Biochemist: The target is a beta-hydroxyacyl-ACP dehydratase from Lentisphaerota: MAGSLVLDSDFPGFRGHFPGNPILPGACLIEAAVQLISCGTGKALLLAEVERVKFFSPVKPGEEVKLDFNIEYLPDAISAKGTMMSGDRKICTMKLKMTAGCCAG

The starting design is an 82-residue minibinder: MSFEMSFKVKKLIEIARRLRKEYPNDPEKMAEKLVEERGVRPAFVFAFLIFKQYYEAVGLSEETAEKFIEKIFEEYNERLRQ

The predicted pose of the binder on its target:
Amino acid sequence: MAGSLVLDSDFPGFRGHFPGNPILPGACLIEAAVQLISCGTGKALLLAEVERVKFFSPVKPGEEVKLDFNIEYLPDAISAKGTMMSGDRKICTMKLKMTAGCCAG
Amino acid sequence: MSFEMSFKVKKLIEIARRLRKEYPNDPEKMAEKLVEERGVRPAFVFAFLIFKQYYEAVGLSEETAEKFIEKIFEEYNERLRQ
């Protein structure tokens, strides 16, 4: 399961983070992963656990981030493991557990 | 340069409920204590991505939840600037 994103300096996640040195918060990358998996599975998913996330380098405005995740269906959750890259630069690795949110469809 | 984190959302909610009881009507103190207990990066993910869906279960109004979130963002920015 793969995707990409590019966020310009106008993206709200850069506001105040940090003055003179805009860096995308790691929370935005986790949110992007949850959105990718939700779209790919057709399920409205909520984060239940960060089993592990490692952040190796920052994402600046205008950089393309490519997401590549493998998923596993569990009886009561979806587990996802993957990597985010900008060119050859490793941004992060993640292992997440998510559950279906029955309200968002 | 690099950092790592792990957490369960259910555990963070349980901690937030306890802190709300310990510091009634003081969402900024709740935020400070969550950061101290769990670290600023898990607290930030909780505030940024998760907490909007759970603040009523923690016992906060929308207004006090916003103060809680804003305080965590302040702690995050202050600590990572150093």
């Amino acid at each position: 399961m793969a995707g990409s994103l590019v966020l310009d300096s106008d993206f709200p996640g850069f506001r105040g983070h940090f003055p003179g040195n805009p860096i995308l918060p790691g929370a935005c990358l986790i949110e992007a992963a949850v959105q990718l998996i939700s779209c790919g599975t057709g399920k409205a998913l909520l984060l239940a656990e960060v089993e592990r996330v490692k952040f190796f380098s920052p994402v600046k405005p205008g950089e393309e981030v490519k997401l590549d995740f493998n998923i596993e269906y569990l009886p009561d959750a979806i587990s996802a493991k993957g990597t985010m890259m900008s060119g050859d630069r490793k941004i992060c690795t993640m292992k997440l557990k998510m559950t279906a949110g029955c309200c968002a469809g | 340069m690099s950092f790592e984190m792990s957490f369960k959302v259910k555990k963070l909610i349980e901690i937030a409920r306890r802190l709300r009881k310990e510091y009634p009507n003081d969402p900024e103190k709740m935020a400070e204590k969550l950061v101290e207990e769990r670290g600023v990066r898990p607290a930030f993910v909780f505030a940024f991505l998760i907490f909007k869906q759970y603040y009523e279960a923690v016992g906060l109004s929308e207004e006090t939840a916003e103060k809680f979130i804003e305080k965590i963002f302040e702690e995050y920015n202050e600590r990572l600037r150093q």

Where does it sit?

Structural biologist: Its N-terminal strand pairs with the target's strand around Val53, while its helices cover target Ala27 to Glu31 and the His17–Phe18 loop. All structures and binding outcomes here are computed, not measured.

Biochemist: Take V9K+K10L+I50Y. Binder Val9 and Ile50 touch target Leu47, and Val9 and, faintly, Lys10 meet Ala48. What happens to affinity?

Structural biologist: Predicted affinity falls sharply, and no reliable pose emerges. Lysine may suit Val9's nonpolar surroundings poorly.

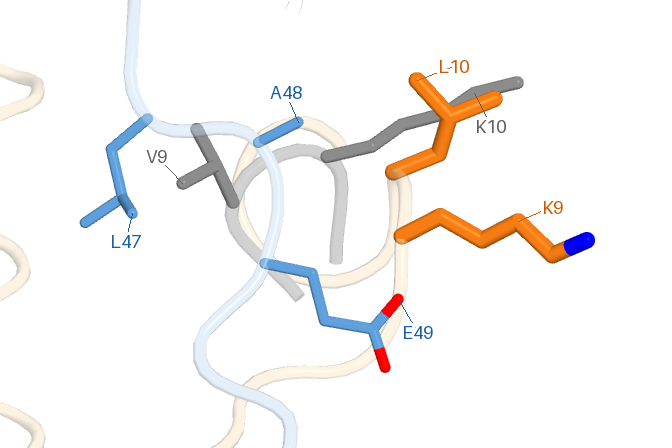
V9K and K10L, overlaid on the earlier pose near target Leu47, Ala48 and Glu49, with old side chains gray, new ones orange and target residues blue. Throughout, dashed lines are the polar contacts of just the one model drawn; the text counts only contacts that most of the models share.

Biochemist: In F3Y+M5Y+F48M, binder Phe3 lies against target Phe55, Met5 makes a backbone hydrogen bond with Val53, and Phe48 covers Ala27 and Cys28. Would you expect weaker binding?

Structural biologist: No, better binding is expected, and this becomes the current lead. Tyr3 and Met48 keep their predecessors' contacts, while Tyr5 adds packing against target Ile30, Val53 and Phe55. Filling that hydrophobic patch plausibly helps, though no edit is isolated.

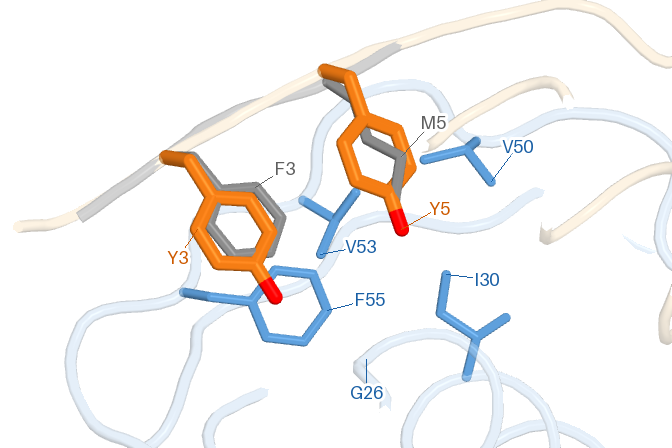
M5Y and F3Y near target Ile30, Val53 and Phe55.

Biochemist: M1L+E4Y+Y76Q? Binder Met1 grazes target Phe55, Glu4 rests on Lys54, and Tyr76 hydrogen-bonds to His17. Better, worse or equivalent?

Structural biologist: A far worse predicted binder, with no dependable placement. Losing an acid beside lysine or the ring against histidine could each matter.

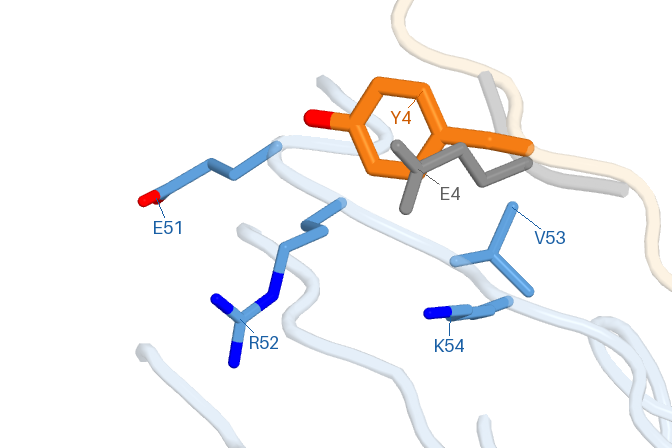
E4Y beside target Arg52 and Lys54.

Biochemist: E4Y+Y5D+Y76L changes binder Glu4 and Tyr76 again, plus Tyr5 on the hydrophobic patch. Your call?

Structural biologist: Much worse, by prediction, and the pose is uncertain. Burying aspartate's charge among nonpolar residues is probably costly.

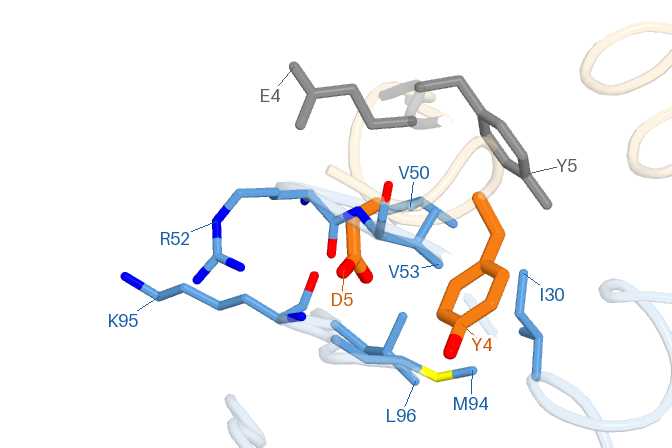
Y5D and E4Y, overlaid on the earlier pose near target Ile30, Arg52 and Val53.

Biochemist: Y5R+L49I replaces that same Tyr5 and binder Leu49, which touches target Ile30 and Glu31. Where does it rank?

Structural biologist: Far below the current lead in predicted binding, without a trustworthy pose. A positive charge may suit the patch no better, though isoleucine's branching could also disturb the helix.

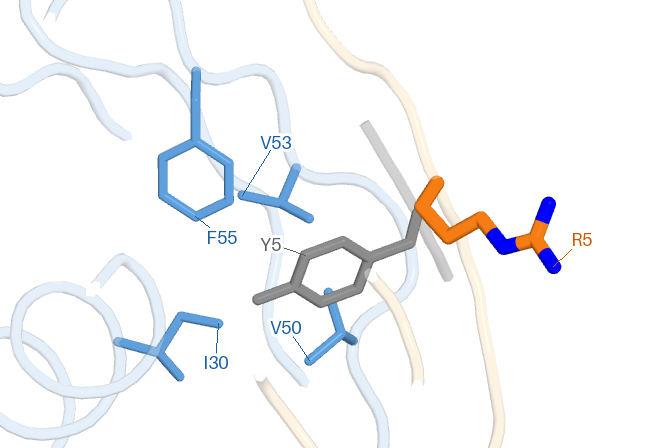
Y5R near target Ile30, Val53 and Phe55.

Biochemist: In K8Y+V45F+L80I, binder Lys8 meets target Glu49, Val45 meets Ala27 and Ile30, and Leu80 meets Phe18. How does affinity respond?

Structural biologist: Computed affinity drops steeply, and the complex is poorly defined. Phenylalanine might crowd the target helix, and tyrosine gives up a charge complementary to Glu49.

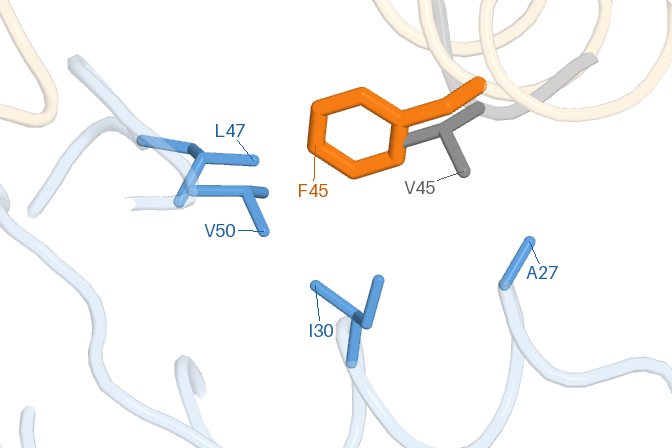
V45F, overlaid on the earlier pose near target Ala27, Ile30 and Leu47.

Biochemist: S6F+V9Y+L49V alters binder Ser6 by target Glu51, Val9 by Leu47 and Ala48, and Leu49 by Ile30 and Glu31. Should it bind less well?

Structural biologist: Yes, much weaker binding is anticipated, with no convincing arrangement. The new rings may be too bulky there.

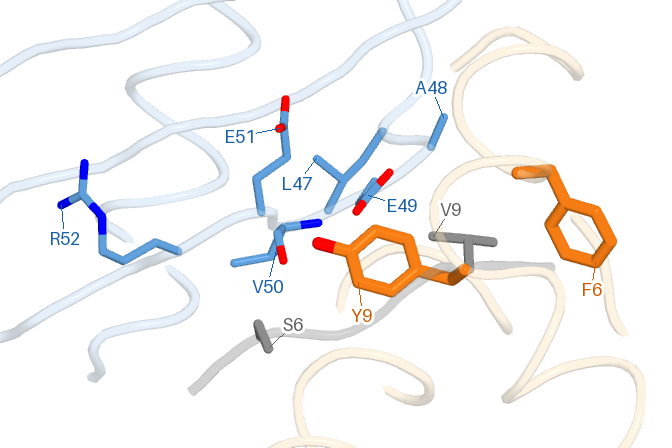
V9Y and S6F, overlaid on the earlier pose along target Leu47 to Arg52.

Biochemist: E4D+Y54L+R81L? Binder Glu4 touches target Lys54, while Tyr54 and Arg81 only brush Leu46 and Phe18, respectively. Better, worse or the same?

Structural biologist: Worse, in the prediction. Asp4 still meets Lys54 and Leu81 settles against Phe18, but binder Leu54 makes no lasting contact and Val45 loses target Ile30. The helix may have shifted.

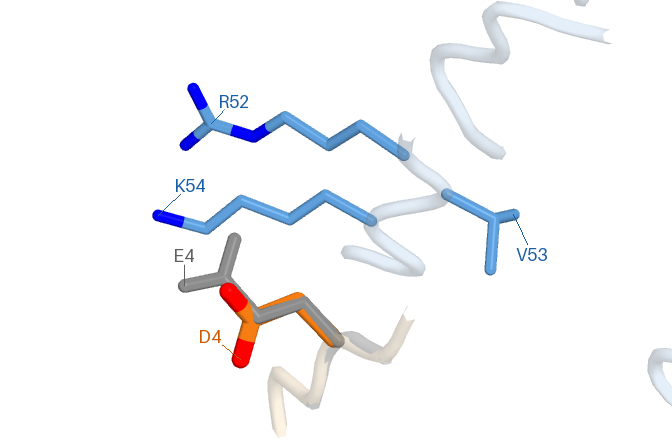
E4D beside target Arg52, Val53 and Lys54.

Biochemist: With F7L+F44Y, binder Phe7 touches and backbone-bonds to target Val50, and Phe44 covers Pro25 and Ala27. Your verdict?

Structural biologist: A predicted tie, so the current lead stays. Both replacements keep those contacts, although binder Val45 loses target Ile30. Position 7 apparently doesn't need a ring.

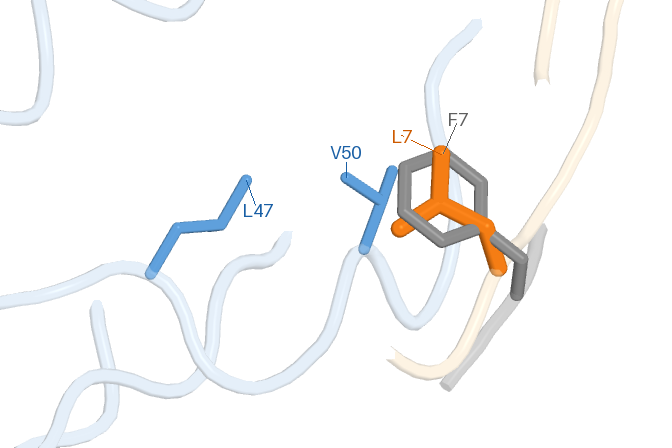
F7L beside target Leu47 and Val50.

Biochemist: S2V+Y3I changes binder Ser2, on target Phe56, and Tyr3, on Phe55. How does it rank?

Structural biologist: About level in modelled binding, and it isn't kept. Val2 adds target Lys54, and Ile3 preserves the packing and backbone bond with Phe55, suggesting that a branched hydrophobe serves too.

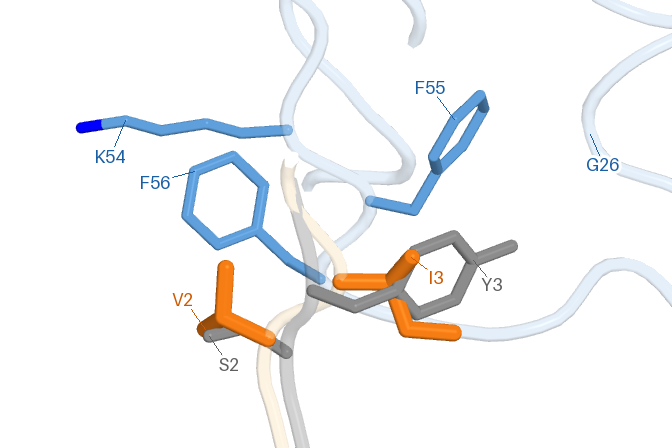
Y3I and S2V near target Lys54, Phe55 and Phe56.

Biochemist: Y3H+Y5S+K8M replaces binder Tyr3 on target Phe55, Tyr5 on the patch and Lys8 by Glu49. The effect on affinity?

Structural biologist: A large predicted decrease, with the binder's position unresolved. Serine is probably too small and polar to cover the patch.

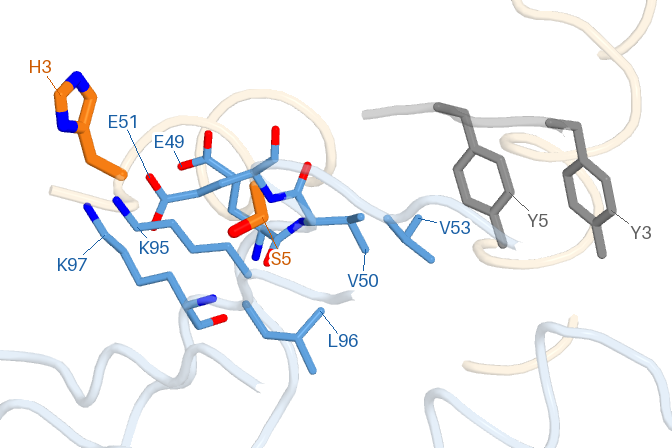
Y5S and Y3H, overlaid on the earlier pose near target Val50, Glu51 and Val53.

Biochemist: K8A+Y76S changes the binder residues touching target Glu49 and His17. Do you anticipate weaker binding?

Structural biologist: Yes, far weaker in the model, which finds no credible pose. Both side chains shrink, so either lost contact could be responsible.

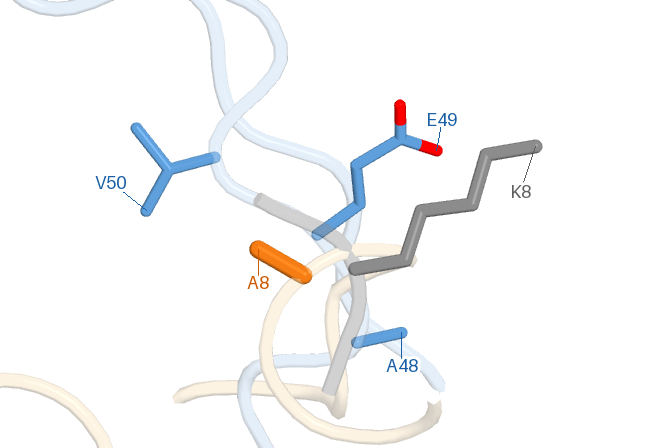
K8A, overlaid on the earlier pose beside target Ala48, Glu49 and Val50.

Biochemist: In V45H+Y55R, binder Val45 touches target Ala27 and Ile30, while binder Tyr55 has no consistent contact. Better, worse or equivalent?

Structural biologist: A better predicted binder, and now the current lead. His45 keeps those contacts and hydrogen-bonds to target Glu31. Binder Phe7 gains target Leu47, Leu49 loses Ile30 and Glu31, and Arg55 makes no lasting contact. Histidine's bond is the likelier cause, though that is an inference.

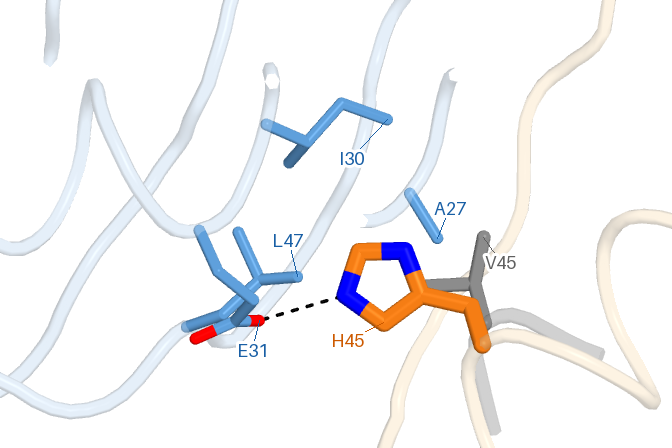
V45H among target Ala27, Ile30, Glu31 and Leu47.

Biochemist: K10E+I69A? Binder Lys10 skims target Ala48, and Ile69 has no regular partner on the target. Which way does it go?

Structural biologist: Better, as computed, so it becomes the current lead. Glu10 and Ala69 add no contacts themselves, but binder Met48 and Leu49 now reach target Glu31. The contacts don't show how these edits help.

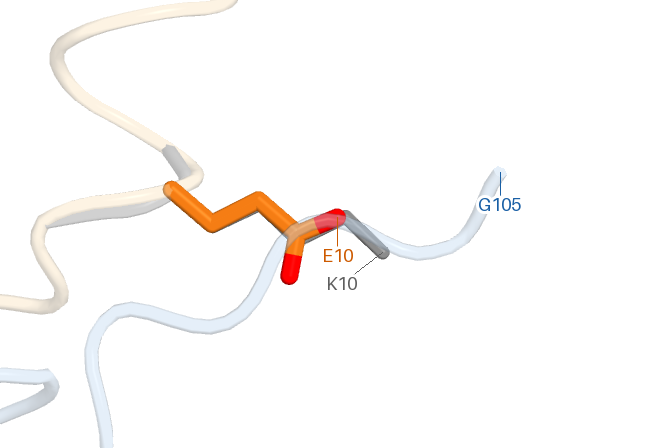
K10E with target Gly105.

Biochemist: Y5M+S6A+F7Y changes binder Tyr5 on the patch, Ser6 grazing target Val50 to Arg52, and Phe7 on Leu47 and Val50. Where would you place it?

Structural biologist: Far below the current lead in predicted binding. The backbone bonds survive, but Met5 loses target Ile30 and Phe55, and Tyr7 loses Leu47. Binder Ser2 also leaves target Phe56, and His45 leaves Leu47. Thinner hydrophobic packing is a plausible reason.

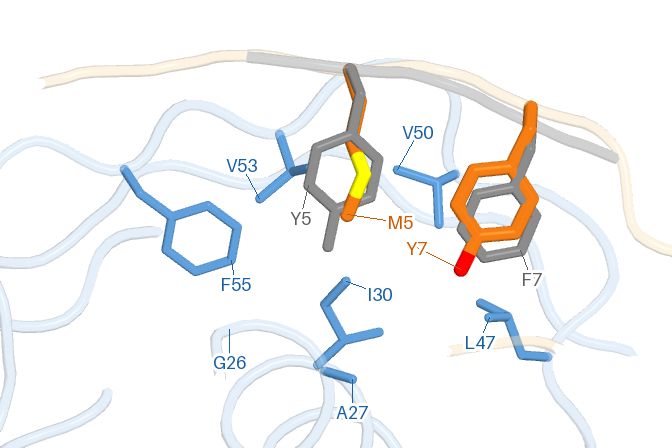
Y5M and F7Y near target Ile30, Leu47, Val50, Val53 and Phe55.

Biochemist: Y5F+H45V alters Tyr5 on the patch and binder His45, which touches target Ala27, Ile30 and Leu47 and bonds to Glu31. What does affinity do?

Structural biologist: Predicted affinity decreases greatly. Phe5 keeps tyrosine's contacts, but Val45 retains only Ala27, while binder Phe7 loses target Leu47 and Met48 loses Glu31. That points toward histidine's removal, without excluding a role for tyrosine's hydroxyl.

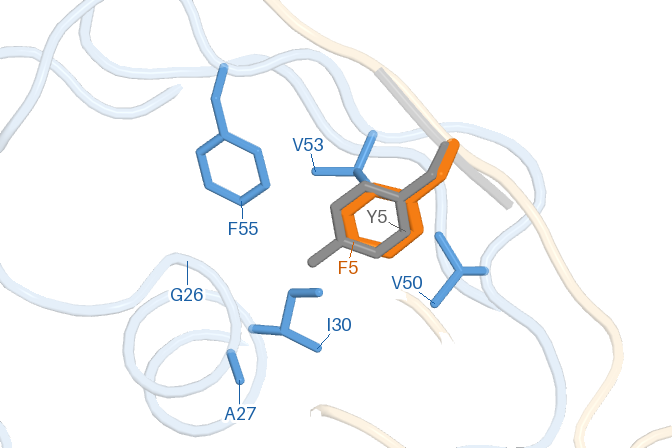
Y5F near target Ile30, Val53 and Phe55.

Biochemist: Which design is best overall?

Structural biologist: The one carrying F3Y+M5Y+K10E+V45H+F48M+Y55R+I69A, predicted to bind far better than the start, with a confident interface: MSYEYSFKVEKLIEIARRLRKEYPNDPEKMAEKLVEERGVRPAFHFAMLIFKQYREAVGLSEETAEKFAEKIFEEYNERLRQ

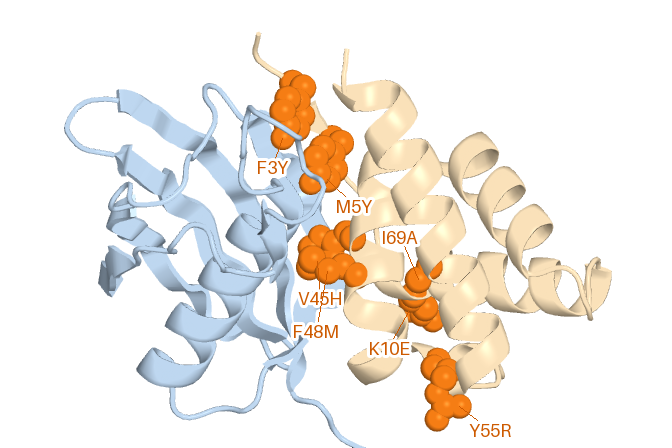
The final complex, with the target pale blue, the binder pale orange and side chains that differ from the start as orange spheres.

Biochemist: So what does this target want?

Structural biologist: The predictions favor strand pairing, with binder positions 3, 5, 7 and 9 backbone-bonded to target Phe55, Val53, Val50 and Ala48. They favor tyrosine at 5 over the hydrophobic patch and a compact valine at 9, while accepting isoleucine or an aromatic at 3, and leucine or phenylalanine at 7. On the strand's flank, binder Glu4 forms a salt bridge with target Arg52, and Lys8 lies by Glu49.

From the helices, they favor histidine at 45 bonding to target Glu31, an aromatic at 44 over Pro25 and Ala27, and Tyr76 and Leu80 against the His17–Phe18 loop.

They disfavor charged or small residues at 5, long or bulky ones at 9, and replacing binder Lys8, Leu49 or Tyr76. Those edits always came with others, so each warning is tentative.